# A minibinder at the surface of endoribonuclease YbeY

The starting design was an 88-residue minibinder set against endoribonuclease YbeY from Bacteria candidate phyla.

Target sequence: MKVNIFNQSDYASVDKKRINSLIRKVVKGEGFQLANLNIVITDNNYLKKLNKMFFKKNRPTNVISFNMDEVCEIYVSRDKVKDTKDLYYYIIHGLLHIIGYDHRNKEEVKIMENKCLKYLEYIK

Starting design: MDYEKEVKEVVDFVAENKDKMSEEELNAATAKRLAELIKKAGGKHKKELARIISEQVIAKDPENEAFRDLVIIFRPLAGFPPVGAPSV

In silico complex, binder last:
Amino acid sequence: MKVNIFNQSDYASVDKKRINSLIRKVVKGEGFQLANLNIVITDNNYLKKLNKMFFKKNRPTNVISFNMDEVCEIYVSRDKVKDTKDLYYYIIHGLLHIIGYDHRNKEEVKIMENKCLKYLEYIK
Amino acid sequence: MDYEKEVKEVVDFVAENKDKMSEEELNAATAKRLAELIKKAGGKHKKELARIISEQVIAKDPENEAFRDLVIIFRPLAGFPPVGAPSV
Repeated sequence: MKVNIFNQSDYASVDKKRINSLIRKVVKGEGFQLANLNIVITDNNYLKKLNKMFFKKNRPTNVISFNMDEVCEIYVSRDKVKDTKDLYYYIIHGLLHIIGYDHRNKEEVKIMENKCLKYLEYIK
Repeated sequence: MDYEKEVKEVVDFVAENKDKMSEEELNAATAKRLAELIKKAGGKHKKELARIISEQVIAKDPENEAFRDLVIIFRPLAGFPPVGAPSV
């Protein structure tokens, strides 16, 4: 499994080793096979563009994920990250969507939130 | 078909024109080239094309918006829907 982390923002304190460890923990914990993952830390302007293009919403958002099977991507807005915990939460959330979780009903919301909190406790 | 060469031609097109065309013009021209490539390859090779595109964008400048847009444009043309919008 190869993980690339690209930082388009001025956020200089991205701990790539911790993010890599977190991703490997989630993938292993879920029994998921992932060949390539690209994490793009970008801004509200780019996430607004993607949100409009794919979800018809003309506003920024915190995270958008894409699954192209052999290559998956997670786009996170630095402008939505108040602290490092937010960054990790958005990465976990995006990764769970790639794995196949969603939040279309109350049961799915609870499952997804519990998993996000579980994996977030892994990383400090 | 030599997918590495075909993808490289699209990536090089973006590299050459990203500072000469508007975003709208560049993305429209890129979409046309990607659609032709996908048609020529056949839909069953979309996963391999996705991998090659990602690798070549990384080799060029993965943080540049024009190359990010190349990957983003490819997805719907190849039938890769987005997964999960954030709730808030």

The binder's helix 3 lay across the target's strands, and the following loop reached target Phe6, Asn7 and Gln8. Helix 4 placed Ile72 among the target's Leu50, Met53, Phe54, Phe66 and Tyr75, while the C-terminal loop ran alongside target Ser65. Each candidate was made from the best design so far. All structures and binding effects here were computed and would need confirming by experiment.

## Helices 2 and 4 against the target's helix

The first candidate, D69N, neutralized a helix 4 aspartate that hydrogen-bonded to target Tyr46 and formed a salt bridge with target Lys49. With it, the binder was predicted to bind less readily, and Asp69 stayed. Asparagine managed only a hydrogen bond to that lysine, suggesting that the site favored a negative charge.

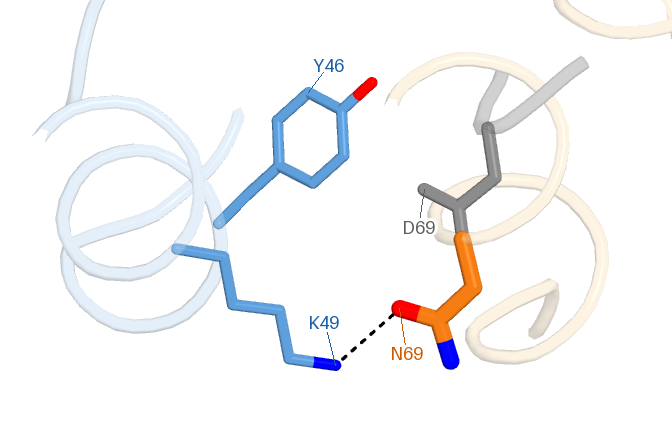
D69N beside target Tyr46 and Lys49, with the old side chain gray, the new one orange and target residues blue. In every panel, a dashed line is a polar contact in that particular model; some don't hold up in repeat predictions, and the text doesn't count them.

N27Q lengthened a helix 2 asparagine that only grazed target Lys49. What it did to predicted binding was weaken it, so it was dropped. Glutamine made equally little contact, but binder Asp69 lost its hydrogen bond to target Tyr46, so the cost may have been indirect.

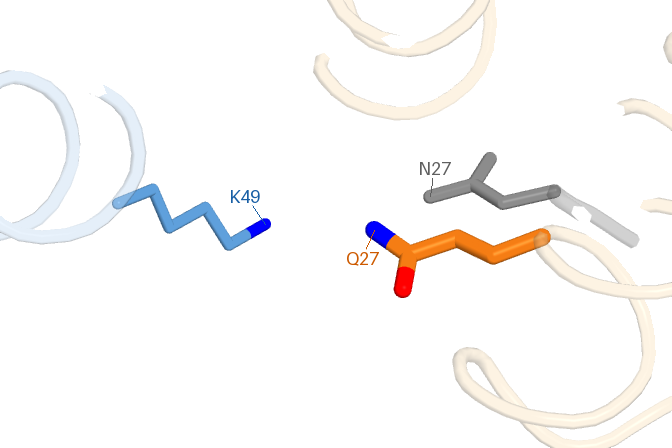
N27Q beside target Lys49.

P76L replaced a helix 4 proline that rested on target Phe54. With leucine engineered in, the target was predicted to find the binder a tighter partner, and the substitution was carried forward. Leu76 met the same ring, while contacts shifted around helix 3. Leucine probably suited the helix better than proline while still offering the ring a nonpolar surface.

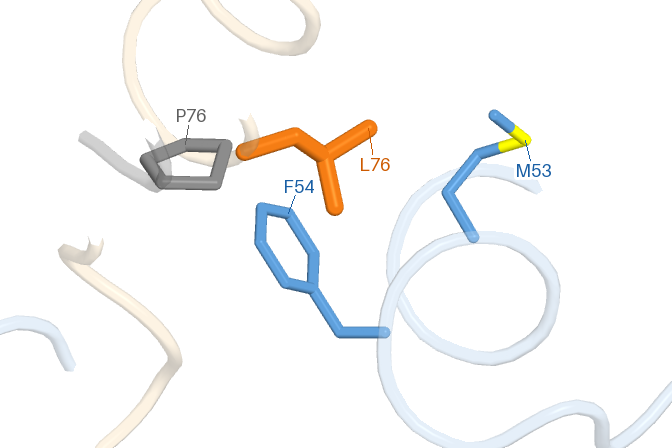
P76L with target Met53 and Phe54.

## The C-terminal loop and the end of helix 4

V83A shortened a loop valine that made a backbone hydrogen bond with the target's Ser65 and nestled against its Ser65, His97 and Ile98. In this case modelled binding suffered, and valine was retained. Alanine preserved the backbone bond but packed against only His97 of that group, implying that valine's branches supplied useful contact.

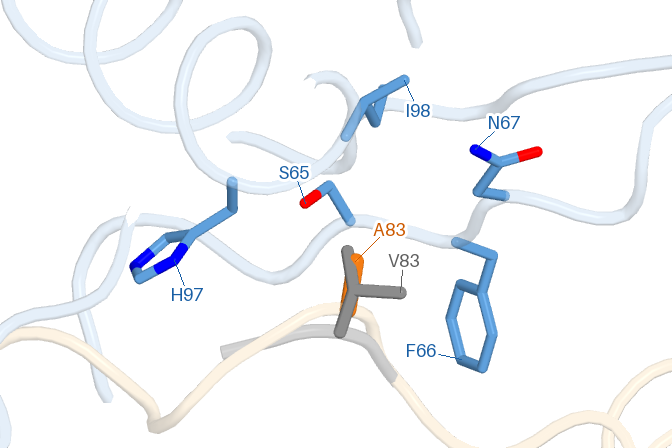
V83A among target Ser65, Phe66, Asn67, His97 and Ile98.

The next change was A85R, at a loop alanine whose backbone hydrogen-bonded to target Asp102. The computed effect was a tighter hold, making this the best design so far. Arg85 made backbone hydrogen bonds to target His97, Asp102 and His103, and lay against target Arg104 despite their like charges. The gain may have come from a longer side chain settling the loop, since charge attraction did not explain it.

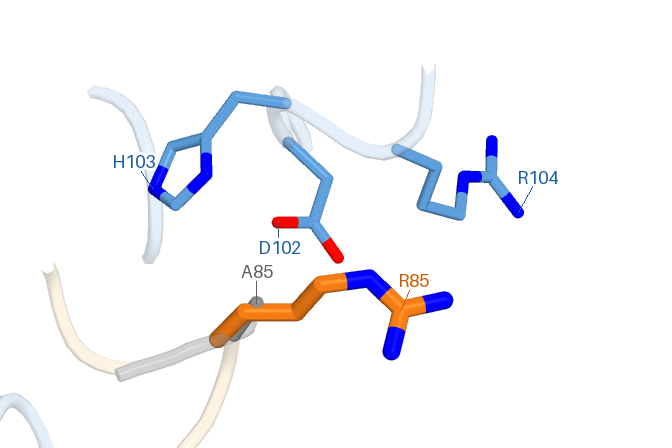
A85R beside target Asp102, His103 and Arg104.

R75I replaced a helix 4 arginine that touched the target's Phe54, Phe66 and Met68, formed a salt bridge with its Glu73 and hydrogen-bonded to its Tyr75. So altered, the binder was predicted to bind more readily, and the substitution was kept. Isoleucine gave up the polar bonds but retained the nonpolar neighbors. A hydrophobic patch plausibly preferred a side chain with no charge to bury.

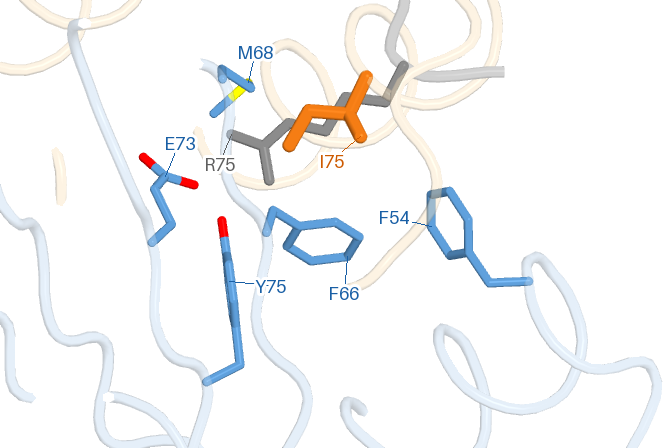
R75I with target Phe54, Phe66, Met68, Glu73 and Tyr75.

## Helix 4 and its flanking loops

E63M changed a loop glutamate that lay against target Phe6 and Asn7, with backbone-mediated hydrogen bonds to target Asn7 and Gln8. What it did to computed binding was leave it about as it was, and Glu63 stayed. Methionine lost those bonds and added packing against target Gln8 and Val40, perhaps an even trade.

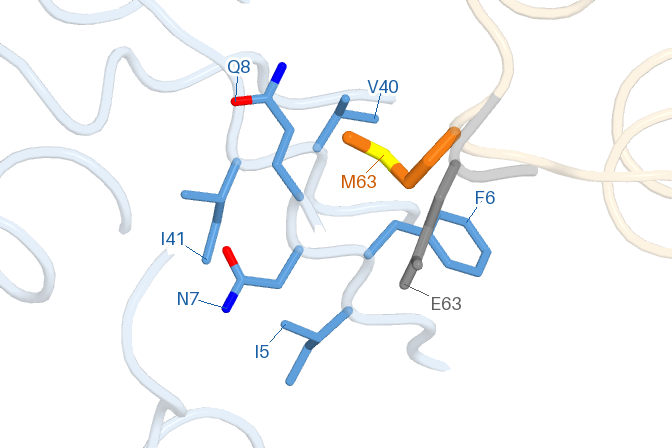
E63M near target Phe6, Asn7, Gln8 and Val40.

D69R reversed the charge of the binder aspartate bonded to target Tyr46 and Lys49. With arginine built in, the target was expected to find the binder a looser partner, so the candidate was set aside. Arg69 scarcely reached the tyrosine, and binder Glu23 and Glu65 also lost their salt bridges to the lysine. Together with D69N, this pointed to a preference for an acid here.

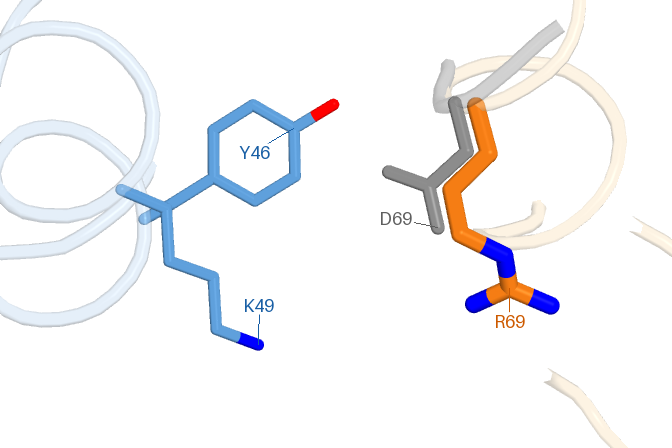
D69R beside target Tyr46 and Lys49.

I75L exchanged the binder's isoleucine, seated against target Phe54, Phe66 and Met68, for its isomer. Here predicted binding was essentially unaffected, and Ile75 remained. Leucine lost the target's Phe54 but held the others, suggesting that nonpolar character mattered more than exact branching.

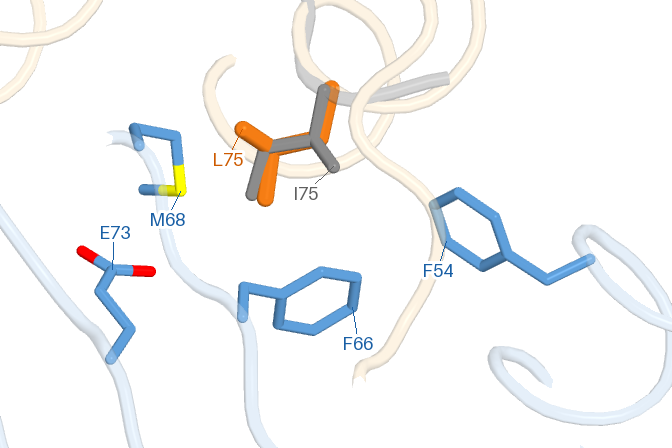
I75L with target Phe54, Phe66, Met68 and Glu73.

Next came S87D, at a loop serine that only brushed target Thr61, Asn62 and His93. The modelled hold was neither tighter nor looser, and serine stayed. Aspartate merely skimmed target Arg59, probably too lightly for its charge to count.

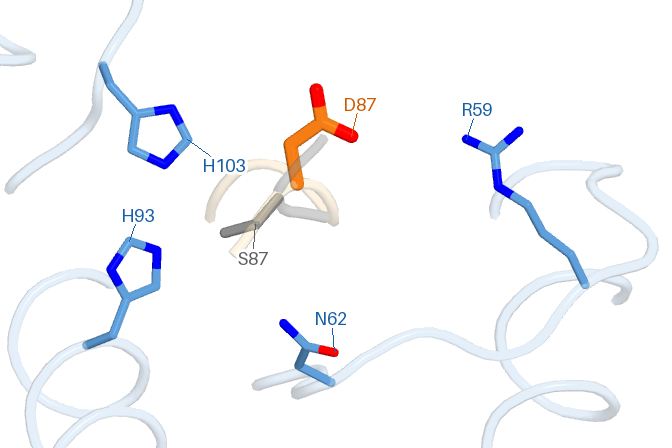
S87D near target Arg59, Asn62, His93 and His103.

R85E reversed the charge of the loop arginine, which by then leaned on target His103 and made a backbone hydrogen bond to it. Carrying glutamate, the binder was predicted to bind much as before, and Arg85 was retained. Glu85 made only glancing contacts, so neither positive charge nor arginine's particular bonds seemed essential. The contacts left the earlier advantage over alanine partly unexplained.

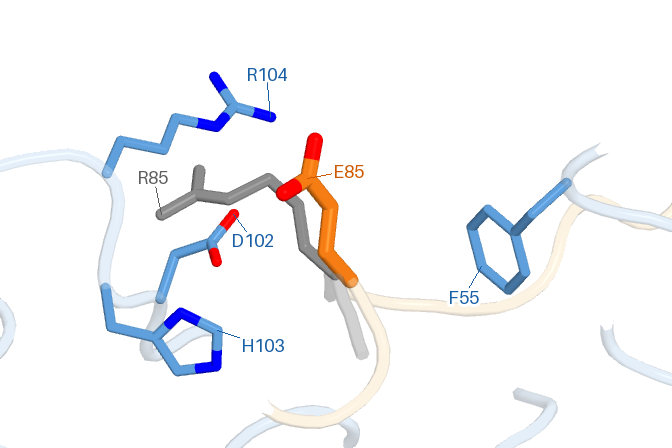
R85E with target Phe55, Asp102, His103 and Arg104.

## Around the target's strands

K47N replaced a helix 3 lysine that lay against the target's Asp69 and formed a salt bridge with it. Its effect on predicted binding was to leave it roughly unchanged, and it was not adopted. Asparagine kept the contact without the bridge, which had apparently added little, as is common for charge pairs open to water.

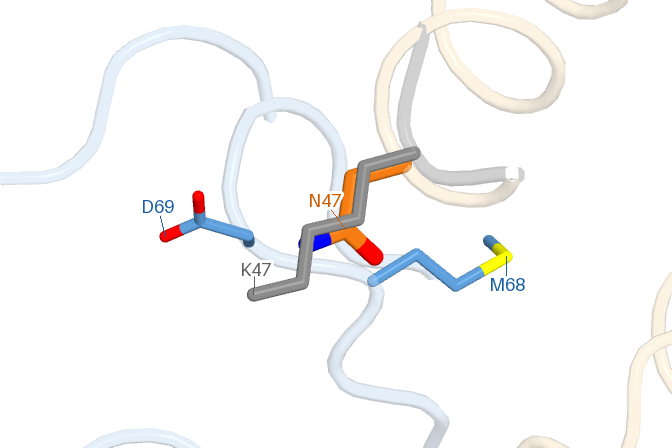
K47N beside target Met68 and Asp69.

V71H put a larger, polar ring in place of the binder's Val71, a helix 4 residue in faint contact with target Glu73 and Tyr75. With histidine installed, the target was predicted to find the binder a far looser partner, and valine stayed. His71 hydrogen-bonded to both neighbors, but binder Pro62 and Glu63 came away from target Phe6, and Glu63 lost its bond to the backbone of target Asn7. Making room for the ring probably displaced that loop.

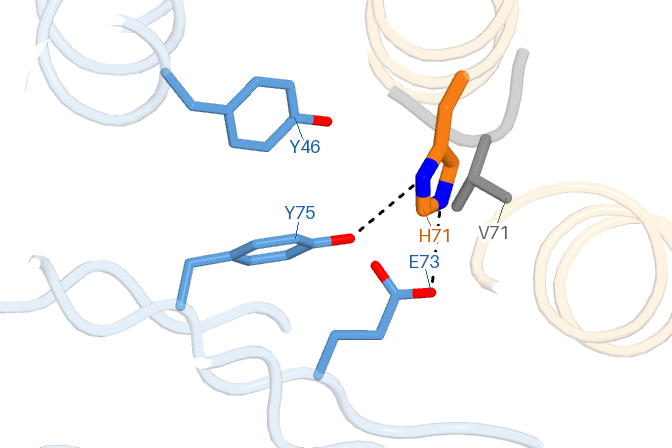
V71H with target Tyr46, Glu73 and Tyr75.

P81I replaced a loop proline that hardly met target Phe66. For this substitution computed binding was largely unaffected, and proline remained. Isoleucine was similarly remote, so its nonpolar surface presumably found little to cover.

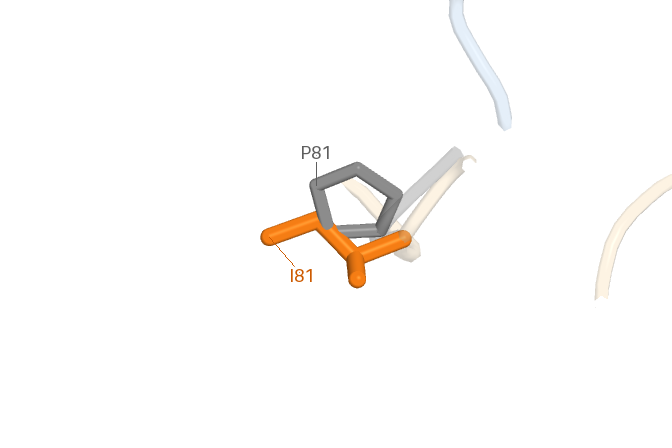
P81I, with no target residue close enough to be drawn.

The change I58W enlarged a helix 3 isoleucine that sat on target Phe6. The predicted hold was far looser, and the candidate was discarded. Tryptophan reached target Asn4 as well as Phe6, yet binder Glu63 lost its contacts with target Phe6 and Asn7. As with V71H, added bulk seemed to gain local contact at the expense of the loop between helices 3 and 4.

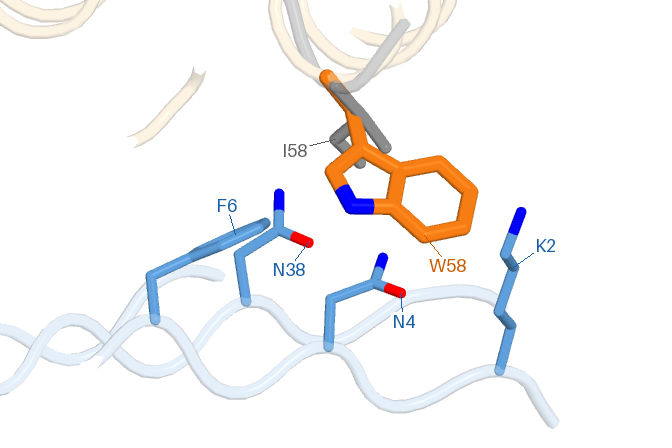
I58W among target Lys2, Asn4, Phe6 and Asn38.

## Helix 2 and the rim near target Lys49

K39E reversed the charge of a helix 2 lysine with no lasting target contact. The resulting binder was expected to bind about as readily as before, and lysine stayed. Glutamate also found no steady partner, which likely explained the indifference.

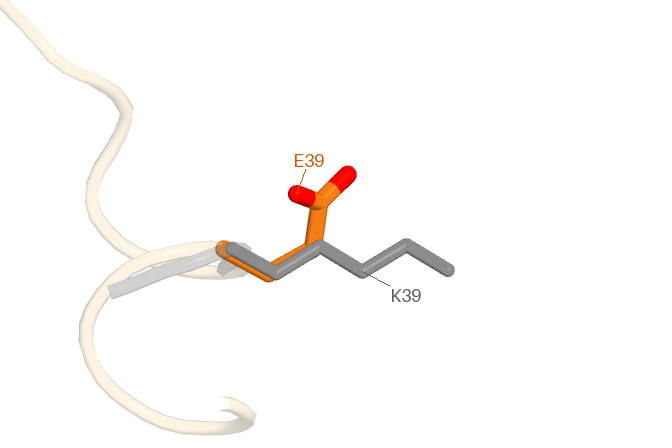
K39E, with no target residue near enough to appear.

E65A trimmed a helix 4 glutamate that rested on target Tyr46 and paired with target Lys49. What this did to modelled binding was leave it about level, and Glu65 was kept. Alanine lost both interactions and only grazed target Gln8. Binder Asp69 engaged the same tyrosine and lysine, possibly making the glutamate redundant.

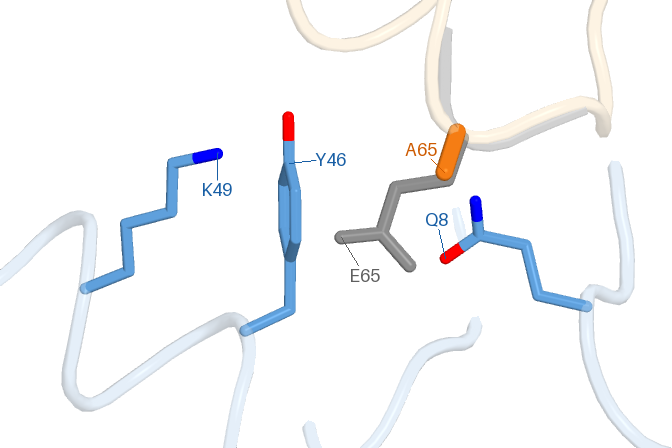
E65A with target Gln8, Tyr46 and Lys49.

E23L replaced a helix 2 glutamate that also formed a salt bridge with target Lys49. With leucine there, the target was predicted to find the binder an essentially unchanged partner, and Glu23 stayed. Leu23 made no stable target contact, suggesting that this bridge was dispensable while other acids served the lysine.

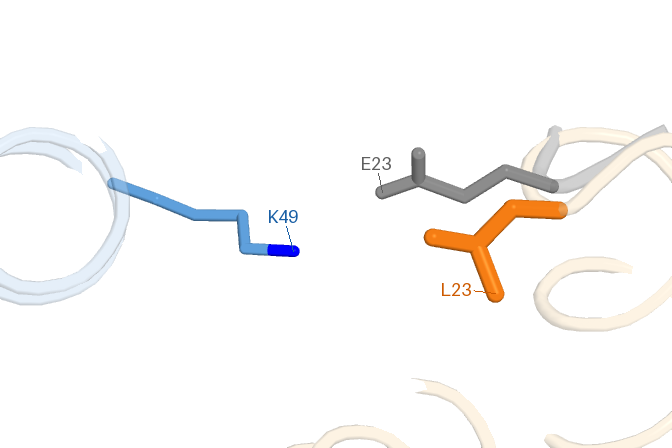
E23L beside target Lys49.

## The interface as a whole

The best design overall combined P76L, A85R and R75I. It was predicted to bind far better than the start, with a confidently modelled interface.

Final design: MDYEKEVKEVVDFVAENKDKMSEEELNAATAKRLAELIKKAGGKHKKELARIISEQVIAKDPENEAFRDLVIIFILLAGFPPVGRPSV

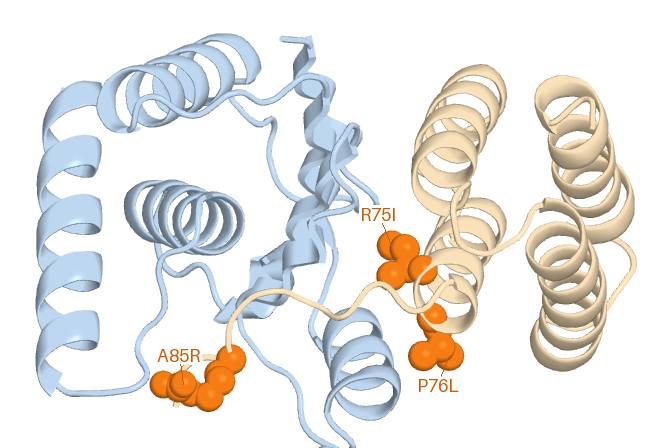
The final complex, with the target pale blue, the binder pale orange and side chains that differ from the start as orange spheres.

The predictions favored a nonpolar face on helix 4 against the target's Phe54, Phe66 and Met68: isoleucine or leucine at binder position 75 and leucine at 76. Binder Ile72 and Arg68 made broad contacts nearby, though neither was varied. Opposite target Tyr46 and Lys49, aspartate was preferred at binder position 69, whereas the salt bridges from binder positions 23, 47 and 65 could each be given up singly. In the C-terminal loop, valine was favored over alanine at 83, and a long side chain of either charge served at 85.

The substitutions to avoid, by these predictions, were those that removed the negative charge at binder position 69, shrank Val83 or lengthened Asn27 to glutamine. Above all, the predictions favored compact nonpolar side chains at binder positions 58 and 71, where large rings appeared to pull the Glu63 loop away from target Phe6 and Asn7.